An arginine on a helix, with a valine, a tryptophan and a leucine close beside it, was the most distinctive residue of this site. The target was a response regulator with a CheY-like receiver domain and a winged-helix DNA-binding domain, and the binder was an antibody Fv.

Target segment: MATILIIDDSPTDVRVFTTLLERAGHQVVAVSSAEEGIERVRTDMPNLVIMDVIMPGMNGFQATRTLTRDPKTQNVPIVMITTKSMETDRVWGLRQGARAFITKPVNEKELLACINELLPSEK

Starting antibody: VH: EVQLQESGPGLVKPGGSLSLSCAASGFTISKYHMSWVRQTPERGLEWVAYILRYFNLKYAPSTVKGRFTVSRDNAKNTLYLQMNSLTSEDTAVYYCAANTNGGRDALDYWGQGTLVTVSS VL: DIQMTQSPASLSASVGDRVTITCRASENIGDYLAWYQQKPGKSPKLLVYNADELYEGVPSRFSGSGSGTDFSLTISSLQPEDFATYYCQHSYGAIDTFGSGTKLEIK

The predicted pose of the binder on its target:
């Protein structure tokens, strides 16, 4: 069980990911902007962040860079999930410090396996 | 203290191959983005390849893609550049460089550079 | 690919002068820009990252500014040790591109 923050401005995607992750036994919090998401990570220190790339204002690449450059938040694993599918997009997301980059539409088993690999082991 | 030390200079005939090495001390290279950058008077600085931290994900520009391969040996804390099918246009000083501040995407540590000469 | 246009190509100035070097990107690169100094026979040194953040140990007479497509490096009072070539570099996307350089000569 872990606390997962979703940063995604799409209510449909948030609903899909929330349903999937709650069925897997995780607590889910969602925010609709990168700016709010950054403040929420700083305050709540979730176990993992799911980050959408395409958002109004600050995009997911910029938000990931902000979190990974900050010593307080740099160890929170970030999984980018996005419609961007070019190899160069994946490379750039990983350069910003993301621990994984997944193209939508998401395979549910693949997402859960990725998250489980990045979450801390049992206490 | 972070230090990067490239292998000594090389002279290679056109069509030949050469492997460069860069020994790192003061940090663990697998934790950082590592790059090769080359320089000539007429072209200036040119990025040649990089390898991402924690991953074996590698990227190189079209000018050298398929001919040059970056790799690292974490046990030896050493970065490599394998250069194949060399031409005179590959004559340059080659630098090993590191980005030691995660998402900053700037090269804050550089080796001294090593001259590679491709000549008949 | 994003091109970097650096100007001027060369510049002569006197000790004490204020010097400004410019770099223009062909696309909006946000603040993903760095400045390097290279003295003859030496490797490059990082001066500025994130367009306007001064790297540790760099003298305060150096400053970077700009965002988007237009960037500049300013030396507020030129010193004899500032004779060098200066390069900008973007790190936007998967590709790193350097400017062509500006050679600064001290009169």
């Amino acid at each position: 069980m872990a606390t997962i923050l979703i940063i995604d401005d799409s209510p449909t995607d948030v609903r899909v990911f929330t349903t999937l992750l709650e069925r897997a036994g995780h607590q889910v919090v969602a925010v609709s902007s990168a700016e709010e998401g950054i403040e929420r990570v700083r305050t709540d220190m979730p176990n993992l962040v799911i980050m959408d790339v395409i958002m109004p204002g600050m995009n997911g690449f910029q938000a990931t860079r902000t979190l990974t450059r900050d010593p307080k938040t740099q160890n929170v694993p970030i999984v980018m999930i996005t419609t961007k599918s070019m190899e160069t997009d994946r490379v750039w997301g990983l350069r910003q410090g993301a621990r994984a980059f997944i193209t939508k539409p998401v395979n549910e088993k693949e997402l859960l396996a990725c998250i489980n690999e990045l979450l801390p082991s049992e206490k | 203290e972070v230090q990067l030390q490239e292998s000594g200079p090389g002279l290679v005939k056109p069509g030949g191959s050469l492997s460069l090495s860069c020994a790192a001390s003061g940090f663990t290279i697998s934790k950082y983005h590592m790059s090769w950058v080359r320089q000539t008077p007429e072209r200036g600085l040119e990025w040649v390849a990089y390898i991402l931290r924690y991953f074996n994900l590698k990227y190189a520009p079209s000018t050298v893609k398929g001919r040059f391969t970056v790799s690292r040996d974490n046990a030896k804390n050493t970065l490599y550049l394998q250069m194949n099918s060399l031409t005179s246009e590959d004559t340059a000083v080659y630098y090993c460089a590191a980005n030691t501040n995660g998402g900053r995407d700037a090269l804050d540590y550089w080796g001294q550079g090593t001259l590679v000469t491709v000549s008949s | 690919d994003i091109q970097m246009t650096q100007s001027p190509a060369s510049l002569s100035a006197s000790v004490g002068d204020r010097v400004t070097i410019t770099c223009r990107a062909s696309e909006n690169i946000g603040d993903y820009l760095a400045w390097y100094q290279q003295k003859p026979g030496k490797s490059p040194k990082l001066l500025v990252y994130n367009a306007d953040e001064l790297y540790e140990g760099v003298p305060s007479r150096f400053s970077g500014s700009g965002s988007g497509t237009d960037f500049s490096l300013t030396i507020s009072s030129l010193q004899p040790e500032d004779f060098a070539t200066y390069y900008c570099q973007h790190s936007y996307g998967a590709i790193d591109t350097f400017g062509s350089g500006t050679k600064l000569e001290i009169k």

All structures and binding outcomes here were computational estimates, and none was measured. Numbering runs sequentially along each chain.

At the start, target Arg95 formed a salt bridge with light-chain Asp96 and a hydrogen bond with the backbone of light-chain Gly93. Heavy-chain Tyr50, Leu52, Phe55 and Leu57 covered the patch around target Val91, Leu94 and Arg95. Light-chain Tyr32 and Tyr92 lay against target Trp92, while light-chain Asp31 and Glu53 paired with target Arg65 and Arg69, respectively.

Round 1 tried heavy-chain L52F, which came out behind in the prediction. The leucine had rested on target Leu94 and Arg95. The variant could not be placed reliably, so it is only an inference that the larger, rigid ring fitted that space poorly.

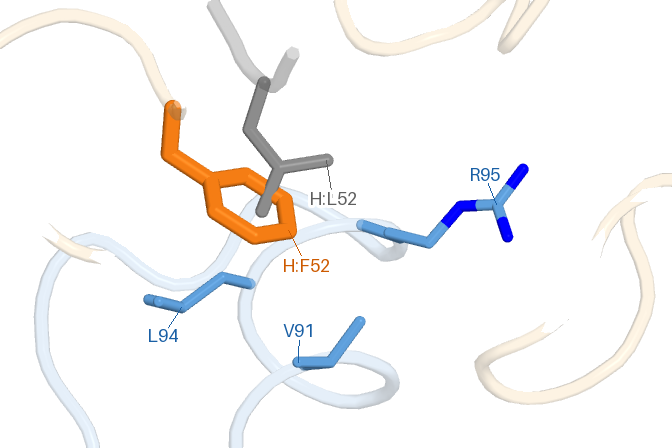
Heavy-chain L52F beside target Val91, Leu94 and Arg95, with the old side chain gray, the new one orange and target residues blue. Here and below, any dashes link polar atoms that lie close in one sampled model; a bond that most other predictions lack is treated as absent in the text.

Light-chain D96S, in round 2, was predicted to destabilize the complex. No dependable pose emerged, but a short, neutral serine cannot replace the aspartate's salt bridge to target Arg95, which probably mattered.

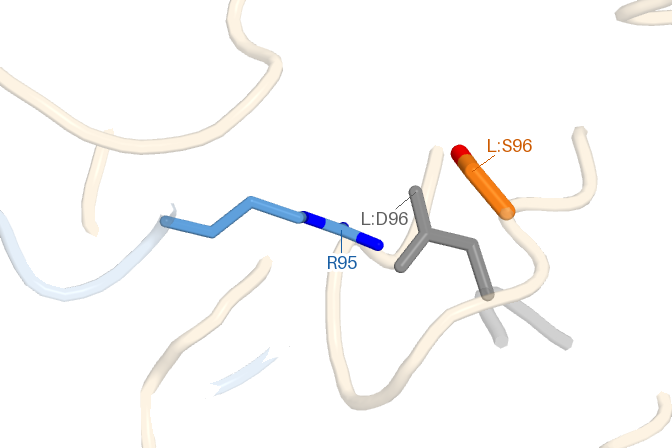
Light-chain D96S with target Arg95.

Round 3 combined heavy-chain K58R, R104T and D105I with light-chain E53S, and the model rated the result less likely to bind. It removed the acid paired with target Arg69 and another at the edge of target Arg95. Losing negative charge opposite arginines was a plausible cause, though the binding geometry was uncertain. The starting design remained the running best.

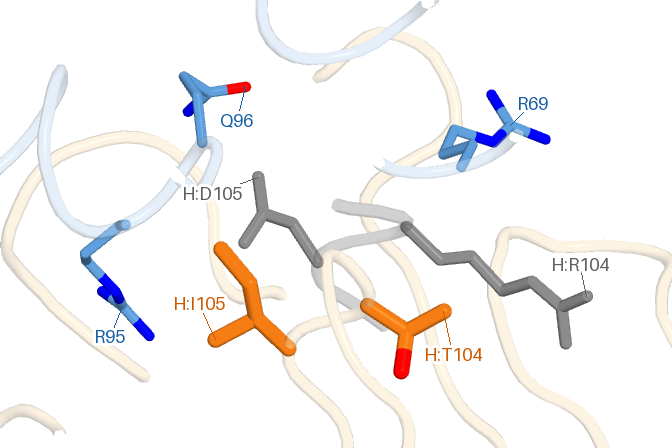
Heavy-chain D105I and R104T with target Arg69, Arg95 and Gln96.

Round 4 tried heavy-chain N99D, which came out ahead in the prediction and was carried forward. Neither residue held a steady contact with the target. Elsewhere, heavy-chain His33 settled against target Arg95 and light-chain Ala94 against target Trp92, while light-chain Gly93 lost its hydrogen bond. The extra negative charge may have suited this arginine-rich face even from a distance.

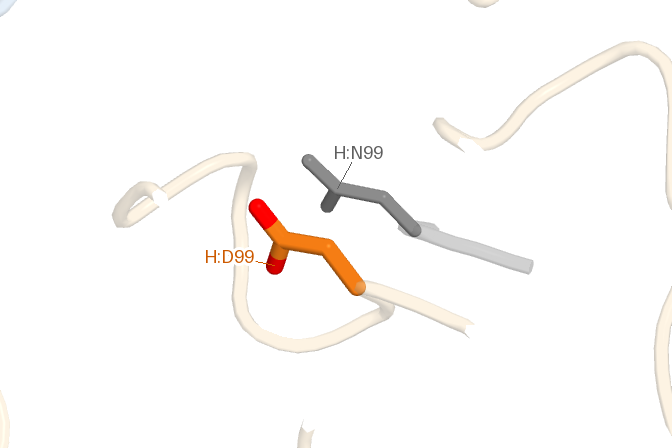
Heavy-chain N99D, with no target residue near enough to draw.

Heavy-chain Y59L and N101P, in round 5, were together predicted to stabilize the complex, and both joined the running best. The leucine only grazed target Thr88 and Val91, where the tyrosine had packed, and heavy-chain Leu52 took over from Leu57 against target Val91. Position 101 had no lasting contact before or after. Proline may have stiffened the third heavy-chain loop, but the contacts did not explain the gain.

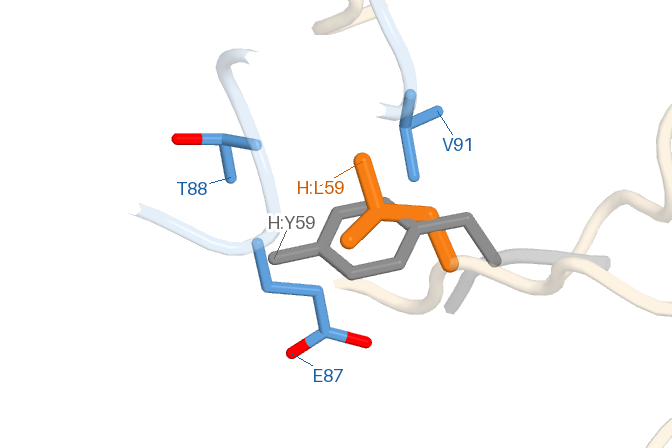
Heavy-chain Y59L with target Glu87, Thr88 and Val91.

In round 6, heavy-chain F55D with light-chain Y92V fell behind in the prediction. The valine still reached target Trp92, but the aspartate gave up the phenylalanine's contact with target Leu94, a nonpolar side chain with little to offer a charge. Heavy-chain Asp105 also lost the salt bridge it had by then formed with target Arg95. Either mutation could have been responsible.

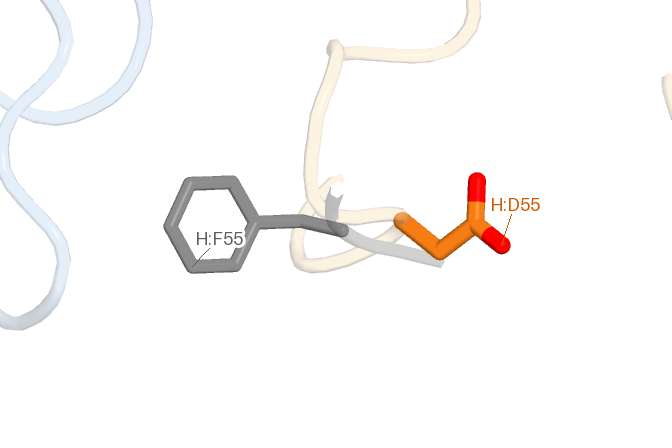
Heavy-chain F55D, with the old binder overlaid on the new pose and no target residue near enough to draw.

Round 7 restored two asparagines through heavy-chain D99N and P101N, leaving a design far less likely to bind, by the model. Asp99 had only brushed target Arg95 and Pro101 had made no steady contact, yet without them no reliable pose was found. Their charge or their influence on loop shape apparently counted, though this round could not separate the two.

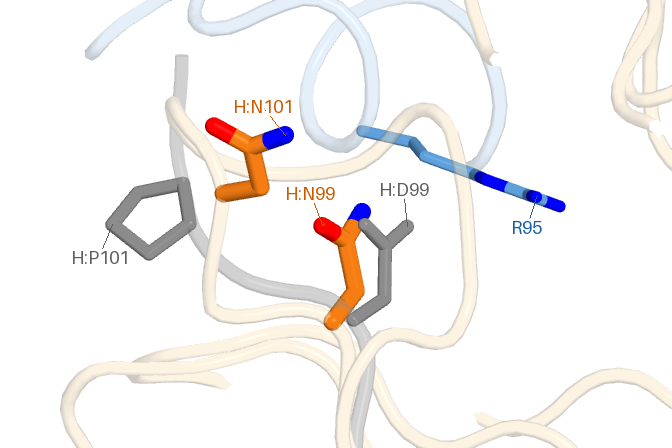
Heavy-chain D99N and P101N overlaid on the earlier pose, with target Arg95.

Heavy-chain L52N, R53W and G102R went in with light-chain D31R for round 8, and the set was predicted to destabilize the complex severely. Heavy-chain Leu52 had covered target Val91, Leu94 and Arg95, and light-chain Asp31 had bridged target Arg65 and Arg69. The new arrangement was unresolved, but a polar group on the nonpolar patch and new arginines facing the target's own were both likely liabilities.

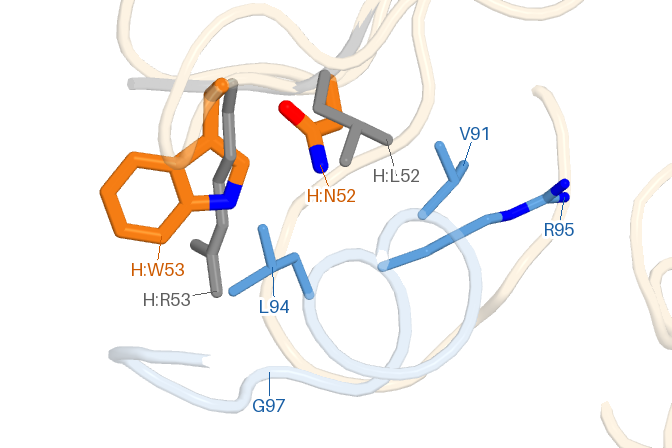
Heavy-chain L52N and R53W overlaid on the earlier pose, with target Val91, Leu94, Arg95 and Gly97.

Round 9 paired heavy-chain Y50L with light-chain S91T and came out far behind in the prediction. The tyrosine had lain against target Val91 and Arg95 and hydrogen-bonded to the arginine. Leucine, shorter and without a hydroxyl, scarcely reached Arg95, and the heavy-chain Asp105 salt bridge disappeared too. Light-chain position 91 stayed marginal, making the tyrosine the likelier loss, though it was not tested alone.

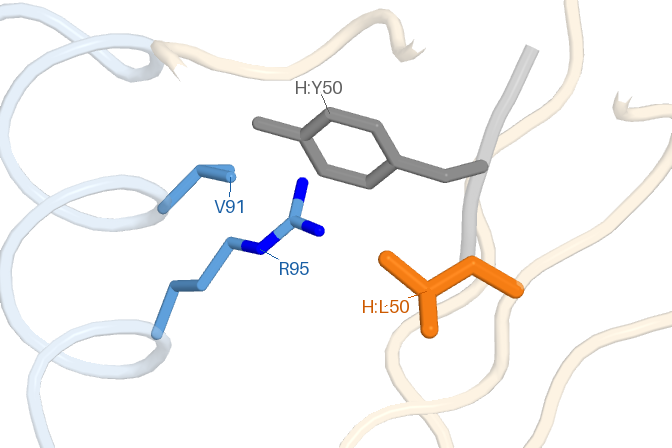
Heavy-chain Y50L with target Val91 and Arg95.

With heavy-chain L59Q in round 10, binding became less likely, by the model. The faint contact with target Thr88 vanished, and heavy-chain Tyr50 and Leu52 came off target Val91 as heavy-chain Leu57 returned to it. A polar amide at this edge may have unsettled the neighbouring nonpolar packing.

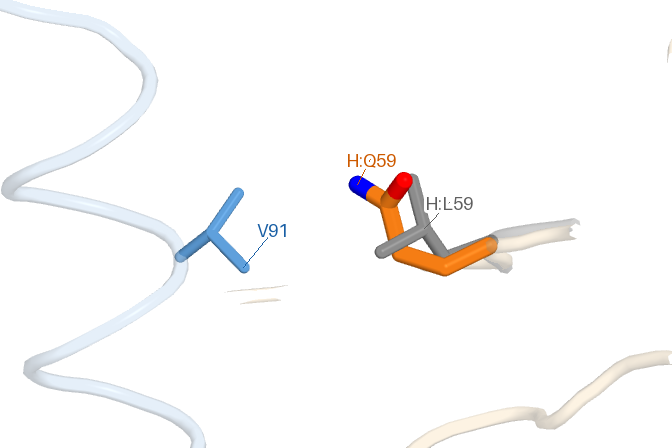
Heavy-chain L59Q near target Val91, with the old binder overlaid on the new pose.

Round 11 brought heavy-chain D105W and light-chain A94T, which were predicted to destabilize the complex greatly. The tryptophan spread across target Arg65, Thr68, Arg95 and Gln96 and hydrogen-bonded to the Arg95 backbone, but the aspartate's salt bridges to both arginines were gone. The threonine met target Thr88 and Val91, whereas alanine had met Trp92. Broader contact seemingly could not make up for lost charge pairing.

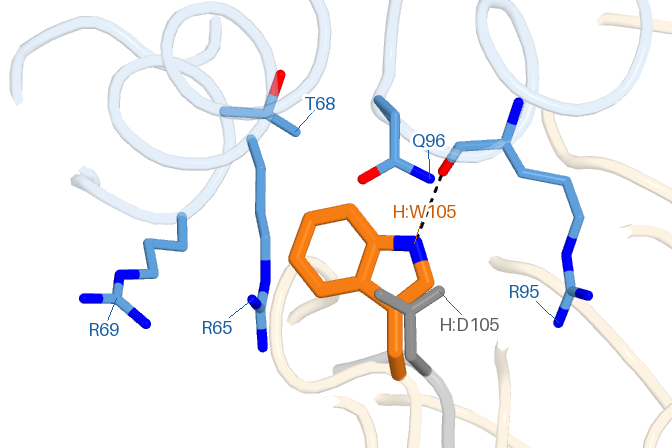
Heavy-chain D105W with target Arg65, Thr68, Arg69, Arg95 and Gln96.

Round 12 brought heavy-chain I29F, L57T, T100P and G102L, which came out far ahead in the prediction and were all kept in the running best. Phe29 and Pro100 made no steady target contact, Thr57 loosened the leucine's hold on target Arg90, and Leu102 merely skimmed target Thr68, Arg69 and Gln74. Nearby, the heavy-chain Gly103 backbone gained a hydrogen bond to target Arg65, and heavy-chain Asp105 packed against target Arg95, although heavy-chain Tyr50 lost its hydrogen bond. A better-organized third heavy-chain loop, now with adjacent prolines, was one possible explanation, but no single mutation could be credited.

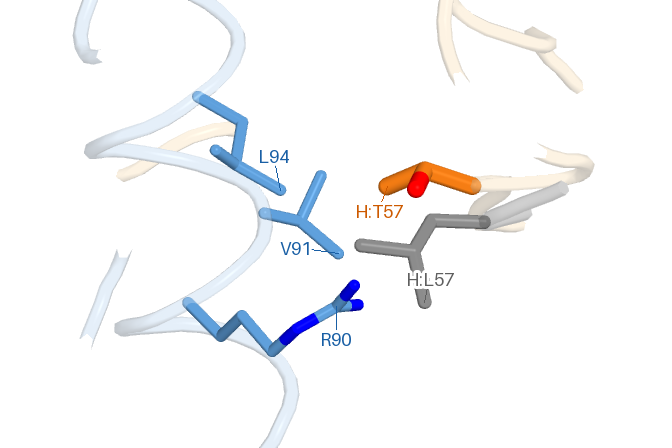
Heavy-chain L57T with target Arg90, Val91 and Leu94.

In round 13, heavy-chain H33E and L102S plus light-chain Y32T and D96Q made binding far less likely, by the model. Heavy-chain Glu33 gained a salt bridge to target Arg95 as light-chain position 96 lost one. Light-chain Thr32 still touched target Arg65 and Trp92 but lacked the tyrosine's packing and hydrogen bond with Gln96, and heavy-chain Ser102 fell out of contact. The relocated acid evidently did not cover these losses.

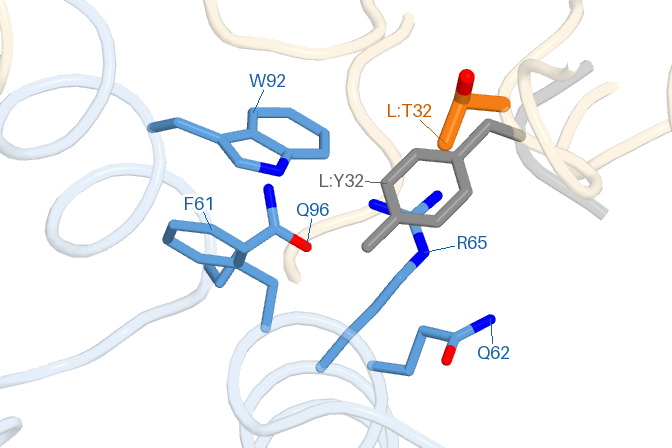
Light-chain Y32T with target Phe61, Gln62, Arg65, Trp92 and Gln96.

Heavy-chain L59D and L102M with light-chain Y32W and N50D, in round 14, landed far behind in the prediction. Light-chain Asp50 formed salt bridges with target Arg65 and Arg69, light-chain Trp32 extended to target Phe61 and Gln62, and the methionine stayed as peripheral as the leucine. However, the hydrogen bond to target Gln96 went, as did heavy-chain Leu59's packing on target Thr88 and Val91 and light-chain Asp31's bridge to target Arg69. Those losses may have outweighed the additions.

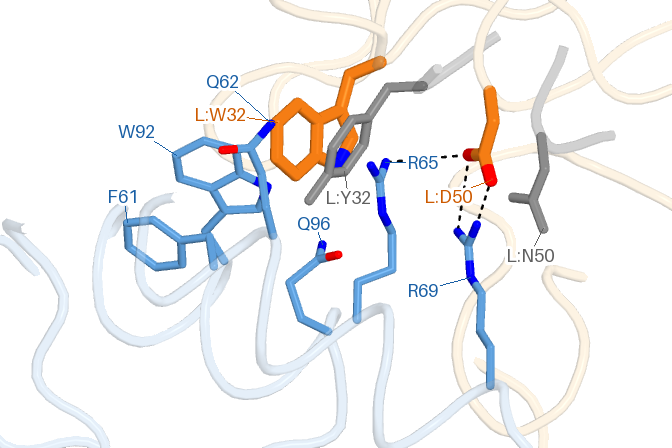
Light-chain Y32W and N50D with target Phe61, Gln62, Arg65, Arg69, Trp92 and Gln96.

For round 15, heavy-chain L52D, L102D, R104N and D105I were predicted to destabilize the complex sharply. No trustworthy pose was obtained. Chemically, the set put a charge where Leu52 had met target Leu94 and Arg95, and a hydrocarbon where Asp105 had made polar bonds to target Arg95 and Gln96. The outcome suggested that acids need the proper placement, even on a positive surface.

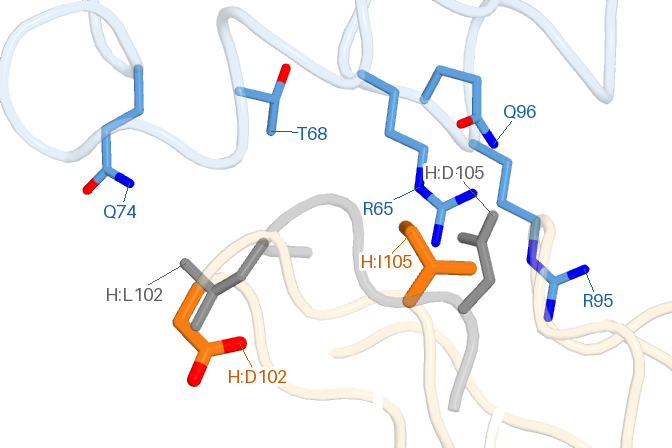
Heavy-chain D105I and L102D overlaid on the earlier pose, with target Arg65, Thr68, Gln74, Arg95 and Gln96.

Round 16 joined heavy-chain H33R to light-chain D31S and trailed the running best in the prediction. The new arginine sat against target Arg95, like charge beside like, and heavy-chain Asp99 lost the salt bridge it had acquired there. The serine kept neither of the aspartate's bridges to target Arg65 and Arg69. Both mutations plausibly worsened the charge match.

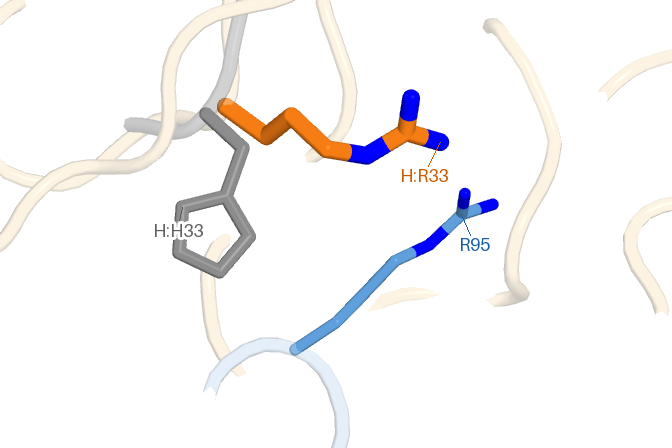
Heavy-chain H33R with target Arg95.

Light-chain Y92R, alone in round 17, left the antibody far less likely to bind, by the model. The tyrosine had rested on target Trp92, and the variant had no well-defined pose. Arginine can stack on tryptophan, but here repulsion from the target's arginines may have added to the cost of losing the ring.

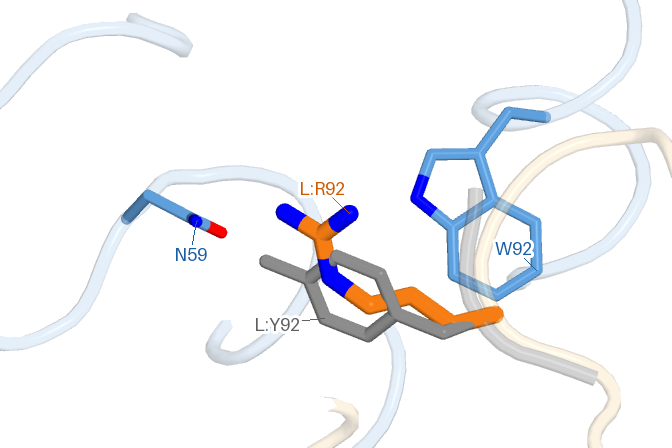
Light-chain Y92R with target Asn59 and Trp92.

The best design overall was the one from round 12, far ahead of the start in the prediction. It carried heavy-chain I29F, L57T, Y59L, N99D, T100P, N101P and G102L, with the light chain unchanged.

Final antibody: VH: EVQLQESGPGLVKPGGSLSLSCAASGFTFSKYHMSWVRQTPERGLEWVAYILRYFNTKLAPSTVKGRFTVSRDNAKNTLYLQMNSLTSEDTAVYYCAADPPLGRDALDYWGQGTLVTVSS VL: DIQMTQSPASLSASVGDRVTITCRASENIGDYLAWYQQKPGKSPKLLVYNADELYEGVPSRFSGSGSGTDFSLTISSLQPEDFATYYCQHSYGAIDTFGSGTKLEIK

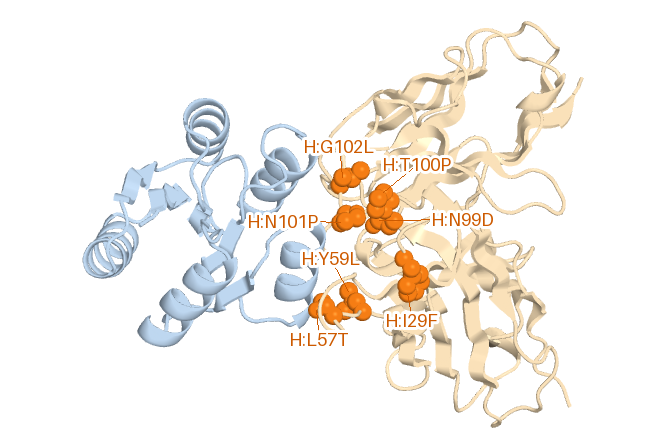
The final complex, with the target pale blue, the binder pale orange and side chains that differ from the start as orange spheres.

The predictions favored a binder that met this target's arginines with well-placed acids: heavy-chain Asp99 and Asp105 and light-chain Asp96 around target Arg95, and light-chain Asp31 at target Arg65 and Arg69. They also favored aromatic or nonpolar cover next door, with heavy-chain Tyr50, Leu52 and Leu59 along the target helix from Thr88 to Arg95, and light-chain Tyr32 and Tyr92 on target Trp92, the former also hydrogen-bonding to target Gln96. Prolines at heavy-chain positions 100 and 101 belonged to favored combinations, perhaps because they shaped the loop.

The changes to avoid, by the model and often on the evidence of combined mutations, were adding positive charge near the target's arginines, removing the acids paired with them, putting polar side chains on the nonpolar patch, and swapping heavy-chain Leu52 for a bulkier ring. Variants whose tryptophans touched more of the target were still disfavored when existing salt bridges or hydrogen bonds were lost.